# Nanobody mutations against EF_2462

The target is UPF0223 protein EF_2462 from Enterococcus faecalis.

Target sequence: MKDYQYPLDLDWTTEEMVIVTNMWTAVEQANETGLPVDKFLTTYQQFKTVVKSIGEEKRLGREFENASGYSLYRTLQQAKKQGSGKLKLGDD

Starting nanobody, numbered sequentially along the chain: QLQLVESGGGLVQAGGSMRLSCAASRNDPDLPYGWHRQAPGKQRELVAKIFKGITVYADSVKGRFTISRDNTKNTVYLQMNSLKVEDTAVYYCAARYLGSSEEYWGQGTQVTVSS

Folding the sequences together gives this model.
Amino acid sequence: MKDYQYPLDLDWTTEEMVIVTNMWTAVEQANETGLPVDKFLTTYQQFKTVVKSIGEEKRLGREFENASGYSLYRTLQQAKKQGSGKLKLGDD
Amino acid sequence: QLQLVESGGGLVQAGGSMRLSCAASRNDPDLPYGWHRQAPGKQRELVAKIFKGITVYADSVKGRFTISRDNTKNTVYLQMNSLKVEDTAVYYCAARYLGSSEEYWGQGTQVTVSS
């Protein structure tokens, strides 16, 4: 059961909030049930339209990881390495 | 023409709780809502937002305030716990359709927290 809040900026528009929420949801899916790599990467492209700076991306990713245990960075690197198919971390 | 009506404000002692309600004249599940407040002599500030169950809060109210929505009653709530004197303000419910520049506002409801 999830009992943490997504890192979201109050200054974002509702449209921006939804875009960023989709990124956090995709990171969760990749670390729990899995999702298509193409969907994850498309979600990431949209996320970068809101979170443009690498510094801010790292800060938000750290905040999300501190709360959830899931790393945006590591999930993204796996998606890029894999290139296609189902993205699911922790599937050893 | 969307109409928003706030209720539930009043006088409460510090440390107390209060729930504000925002009744909407239309049932639109895709409509994002926000609660704002304006203290005497201060600019109006966004307190919380909700859209399809996704919520975000101002740092000053995190852990104390909860925004929620009951689609069956077409009502948005702000549950305020552990109230402080600095929470004293007129609280406004607001909404804006995605992609629109037009905002809809309620009349406001006064919340006064006494020590």

Nothing here comes from an assay: the structures and all effects on binding are a model's predictions.

## The binder's CDR2 and CDR3

The first mutant combines T to Y at position 55, in CDR2, with L to F at position 98, in CDR3. In the model, the pair seems to diminish affinity. Neither the start nor the mutant can be placed reliably on the target, so contacts offer no explanation. The start remains the running best.

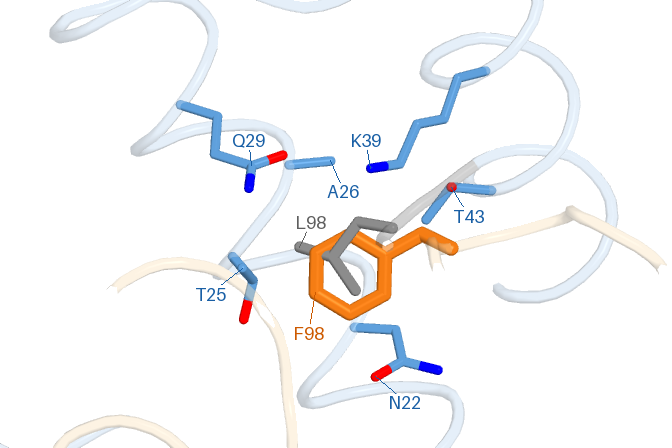
L to F at position 98 near target T25, Q29 and K39, with the old binder overlaid on the new pose (old side chain gray, new one orange, target residues blue). The close-ups each come from a single predicted structure, whose polar contacts are dashed; the discussion ignores those that don't recur across predictions.

Pairing F to N at position 51 (CDR2) with G to R at position 99 (CDR3) weakens predicted binding. There is still no dependable binding mode, and the two effects cannot be separated. Both mutations are dropped.

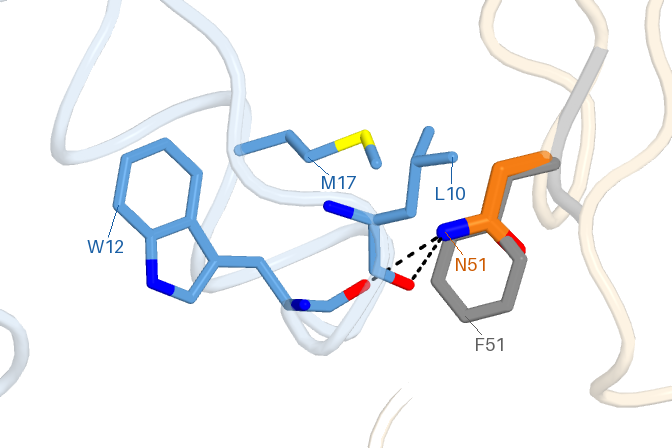
F to N at position 51, old binder overlaid on the new pose, with target L10, W12 and M17.

Under T to Y at position 55 alone, the interface is expected to become neither stronger nor weaker. The nanobody's placement stays uncertain, and threonine is retained.

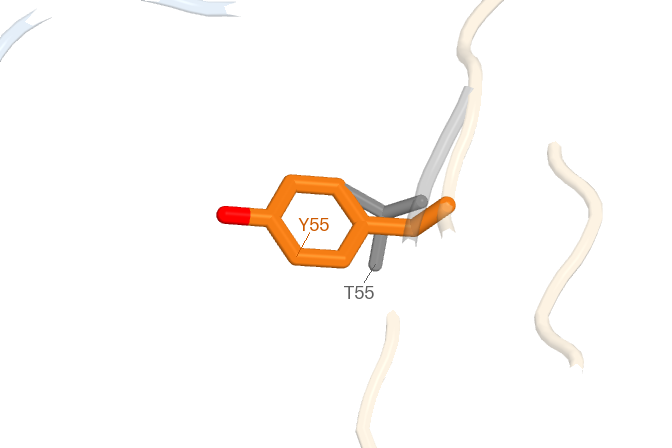
T to Y at position 55, with no target residue near enough to draw.

The mutant with K to N at position 49 (CDR2), set against the running best, is a weaker binder in the prediction. Asparagine gives up lysine's reach and charge, but without a trustworthy pose we cannot tell whether either matters. K49 stays.

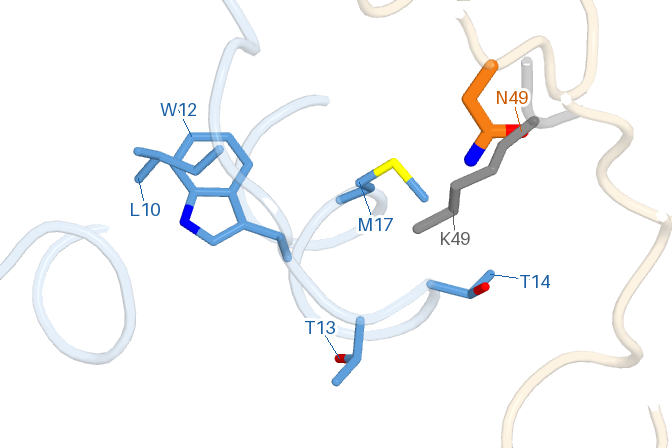
K to N at position 49, with target L10, W12, T13, T14 and M17.

For F to Y at position 51, the computed effect is slightly favorable for binding. The nanobody now has a credible pose, with its Y51 resting against V18 in a target helix. Tyrosine keeps a ring to cover valine's methyl groups, and its hydroxyl may suit a partly exposed site better than phenylalanine's bare edge. This becomes the running best.

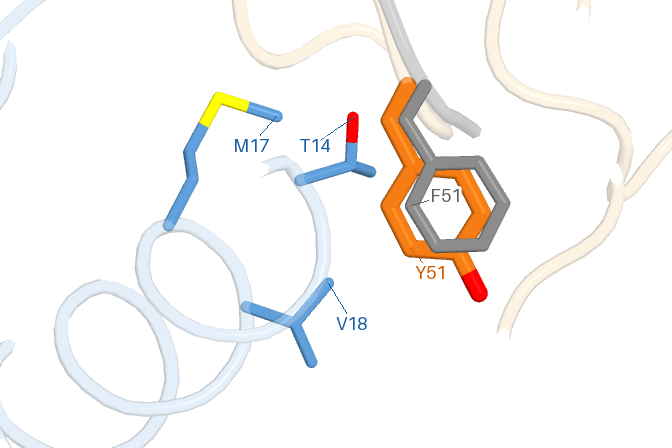
F to Y at position 51, with target T14, M17 and V18.

## CDR1, CDR3 and the target helix

P to S at position 32, in CDR1, seems to enhance predicted affinity. Proline only leans against target T14, whereas serine keeps that contact and adds a hydrogen bond to it. The gain could come from that bond or from removing proline, which restricts the backbone and lacks an amide hydrogen. S32 is carried forward.

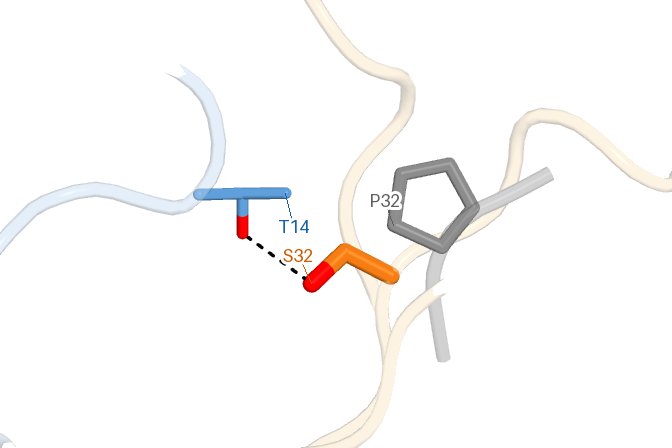
P to S at position 32, beside target T14.

L to F at position 98, this time alone, slightly improves modelled binding. Both side chains lie against target T14 and E15. With the partners unchanged, a plausible reading is that the flat ring covers the threonine methyl and the glutamate's carbon stem a little better. F98 joins the running best.

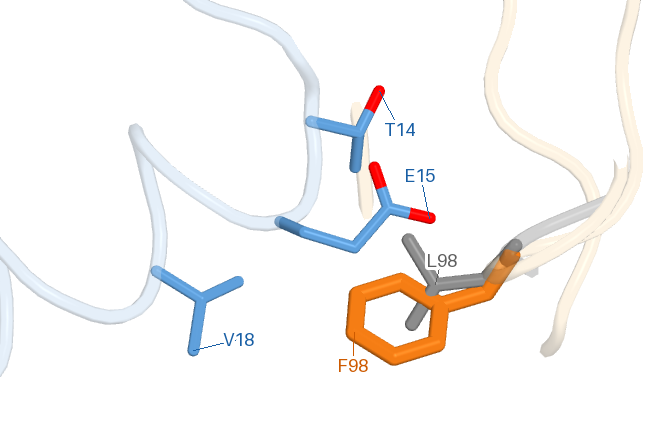
L to F at position 98, with target T14, E15 and V18.

Under L to I at position 31 plus S to A at position 32, both in CDR1, the interface is predicted to stay about as strong. Neither residue at 31 makes a lasting contact with the target. Alanine at 32 still touches target T14 but loses the hydrogen bond.

Unless isoleucine compensates, that bond appears dispensable, and serine's earlier gain may owe more to replacing proline. The running best keeps L31 and S32.

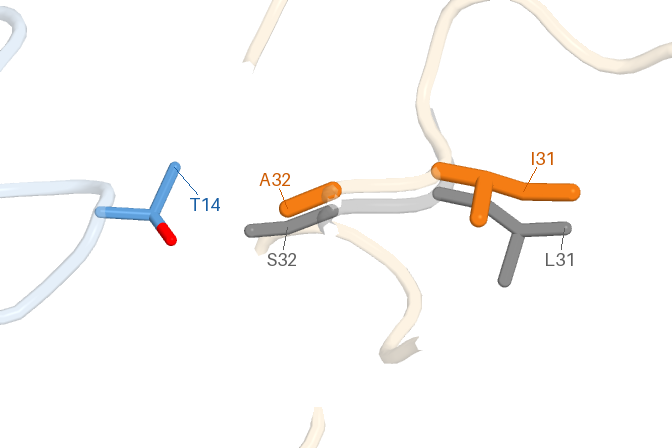
L to I at position 31 and S to A at position 32, with target T14.

## CDR2 and the target's N-terminal loop

The mutant carrying K to L at position 49 and V to H at position 56 is predicted to be a far weaker binder than the running best. Binder K49 had hydrogen-bonded to the backbone of target W12, while binder V56 nestled against target L8, L10 and M17. The mutant has no reliable pose.

Leucine's side chain cannot donate that bond, and histidine is a polar match for a greasy patch, so either mutation could be responsible. Neither is kept.

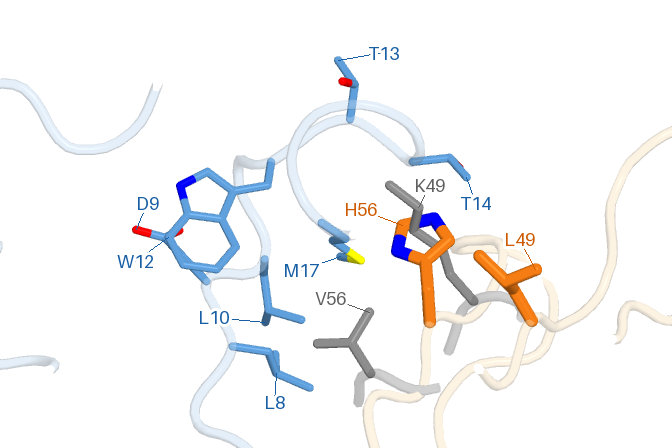
K to L at position 49 and V to H at position 56, with target residues including L8, L10, W12 and M17.

For T to Y at position 55, now on the current running best, the predicted effect is favorable for binding. Threonine only grazes target Q5 and L8, while tyrosine makes a steady contact with Q5, probably because its ring reaches farther. Elsewhere, binder F98 picks up target V18. Y55 is carried forward.

The same mutation was neutral in the starting design, which suggests that it pays off only once the rest of the nanobody is seated.

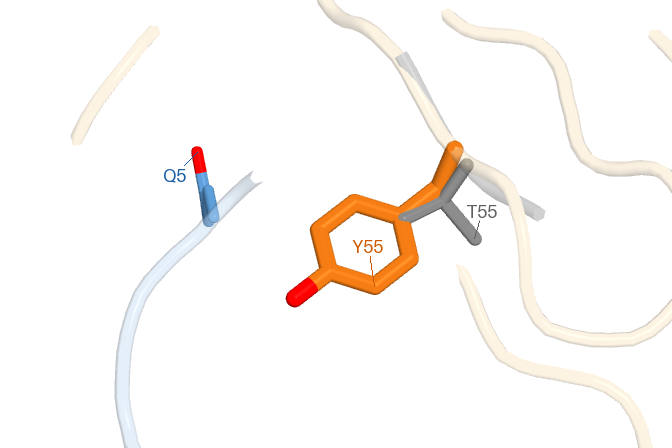
T to Y at position 55, beside target Q5.

## Across the three CDRs

F to H at position 98 seems to diminish computed affinity sharply. Phenylalanine had covered target T14, E15 and V18, and with histidine the model no longer settles on a binding mode. A ring alone is apparently insufficient: histidine is smaller and more polar, whereas nonpolar leucine supported a pose here. F98 stays.

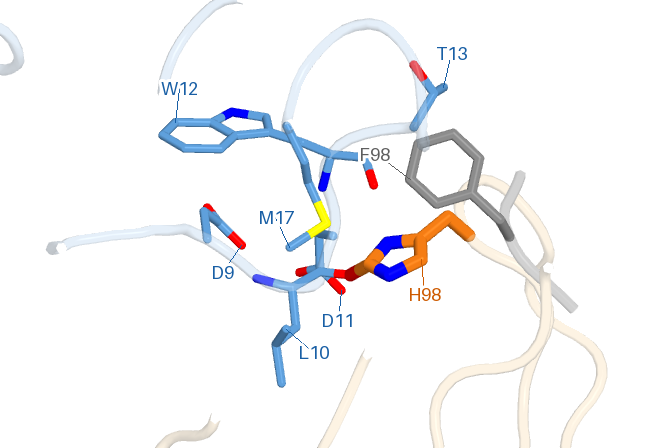
F to H at position 98, old binder overlaid on the new pose, with target residues including L10, W12 and M17.

Combining V to Y at position 56 with F to K at position 98 greatly weakens predicted binding. Binder V56 had sat against target L8 and L10, and binder F98 against T14, E15 and V18; afterward the placement is uncertain. Tyrosine may crowd the leucines, and lysine may be too polar despite the nearby glutamate, but this mutant separates neither idea. Both mutations are discarded.

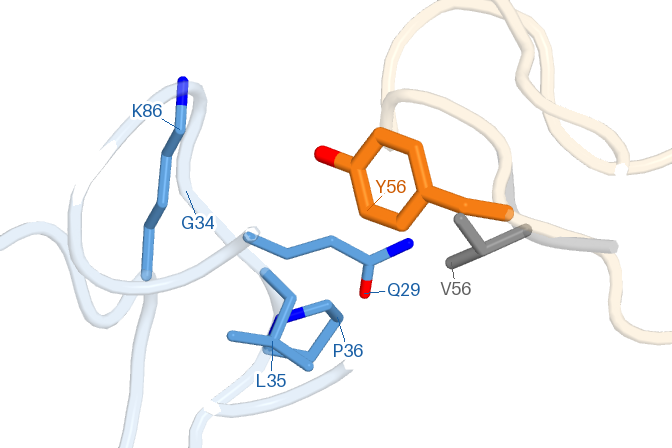
V to Y at position 56, old binder overlaid on the new pose, with target residues including Q29, L35 and P36.

Under K to S at position 49, the interface is expected to become much weaker. Lysine had both bonded to the backbone of target W12 and lain along target M17, and serine leaves no dependable pose. Lysine probably works through its long carbon chain tipped with a hydrogen bond donor, a combination that serine, asparagine and leucine all lack. K49 is retained.

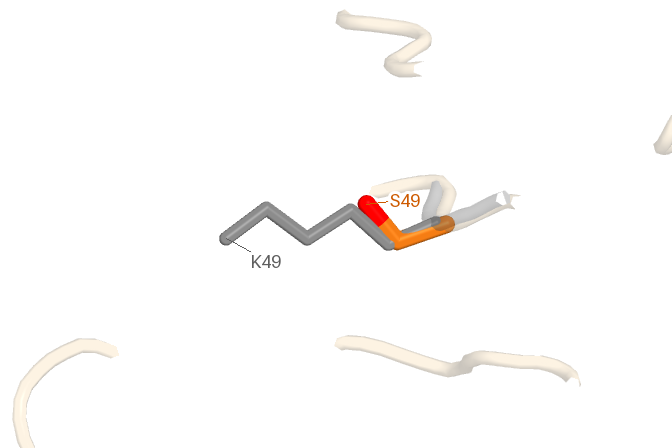
K to S at position 49, old binder overlaid on the new pose, with no target residue near enough to draw.

The mutant with S to T at position 32 and Y to M at position 57 (CDR2), set against the running best, is a slightly stronger binder in the model. Threonine keeps the hydrogen bond to target T14 but loses serine's packing there. Methionine, like tyrosine, only brushes target Q5 and L10.

Other contacts shift as well. Binder K49 gains packing against target L10, and framework K62 forms a salt bridge with target E63. Meanwhile, CDR3 loses the R96 salt bridge and G99 backbone hydrogen bond to target E15, along with the F98 contact to target V18. This exchange does not clearly explain the small gain, and neither mutation can be credited alone. Both are kept.

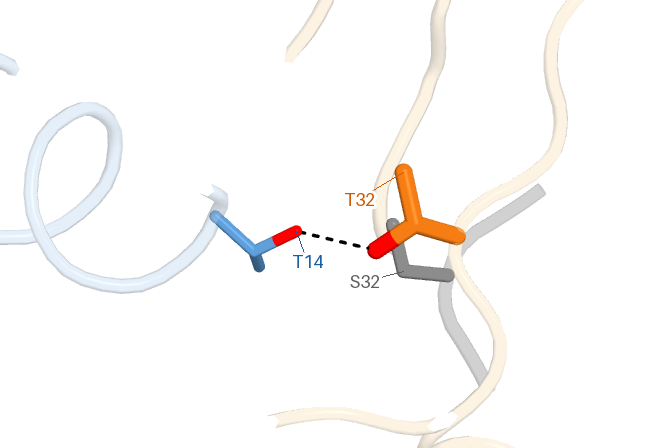
S to T at position 32, beside target T14.

## The whole interface

That mutant is the overall best, differing from the start by T32, Y51, Y55, M57 and F98. It is predicted to bind far better than the start, though confidence in its interface is only moderate.

Final sequence: QLQLVESGGGLVQAGGSMRLSCAASRNDPDLTYGWHRQAPGKQRELVAKIYKGIYVMADSVKGRFTISRDNTKNTVYLQMNSLKVEDTAVYYCAARYFGSSEEYWGQGTQVTVSS

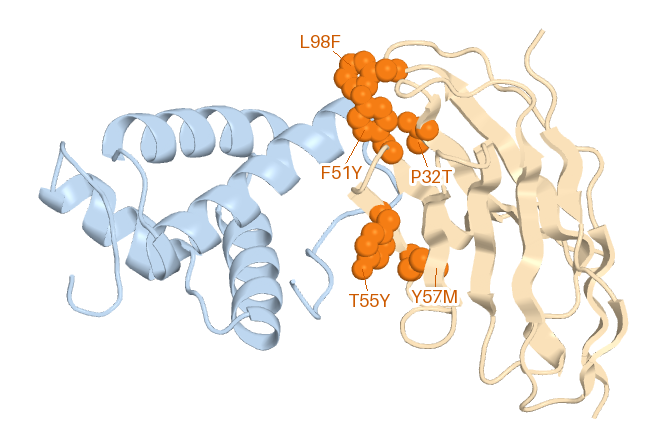
The final complex, with the target pale blue, the binder pale orange and side chains that differ from the start as orange spheres.

The predictions favor an interface carried largely by CDR2. Binder K49 reaches the backbone of target L10 and W12, V56 and framework L46 supply nonpolar contact around L10, and Y55 meets Q5 through packing and a backbone hydrogen bond. Along the target helix, binder Y51 covers T14 and V18, while the unmutated I54 covers M17, V18 and T21.

Outside CDR2, they favor a hydrophobic side chain at 98, with phenylalanine slightly ahead of leucine, and a small residue other than proline at 32. They argue against shortening K49 or making 98 polar. Polar or bulky replacements for V56 also look risky, although that evidence comes only from double mutants.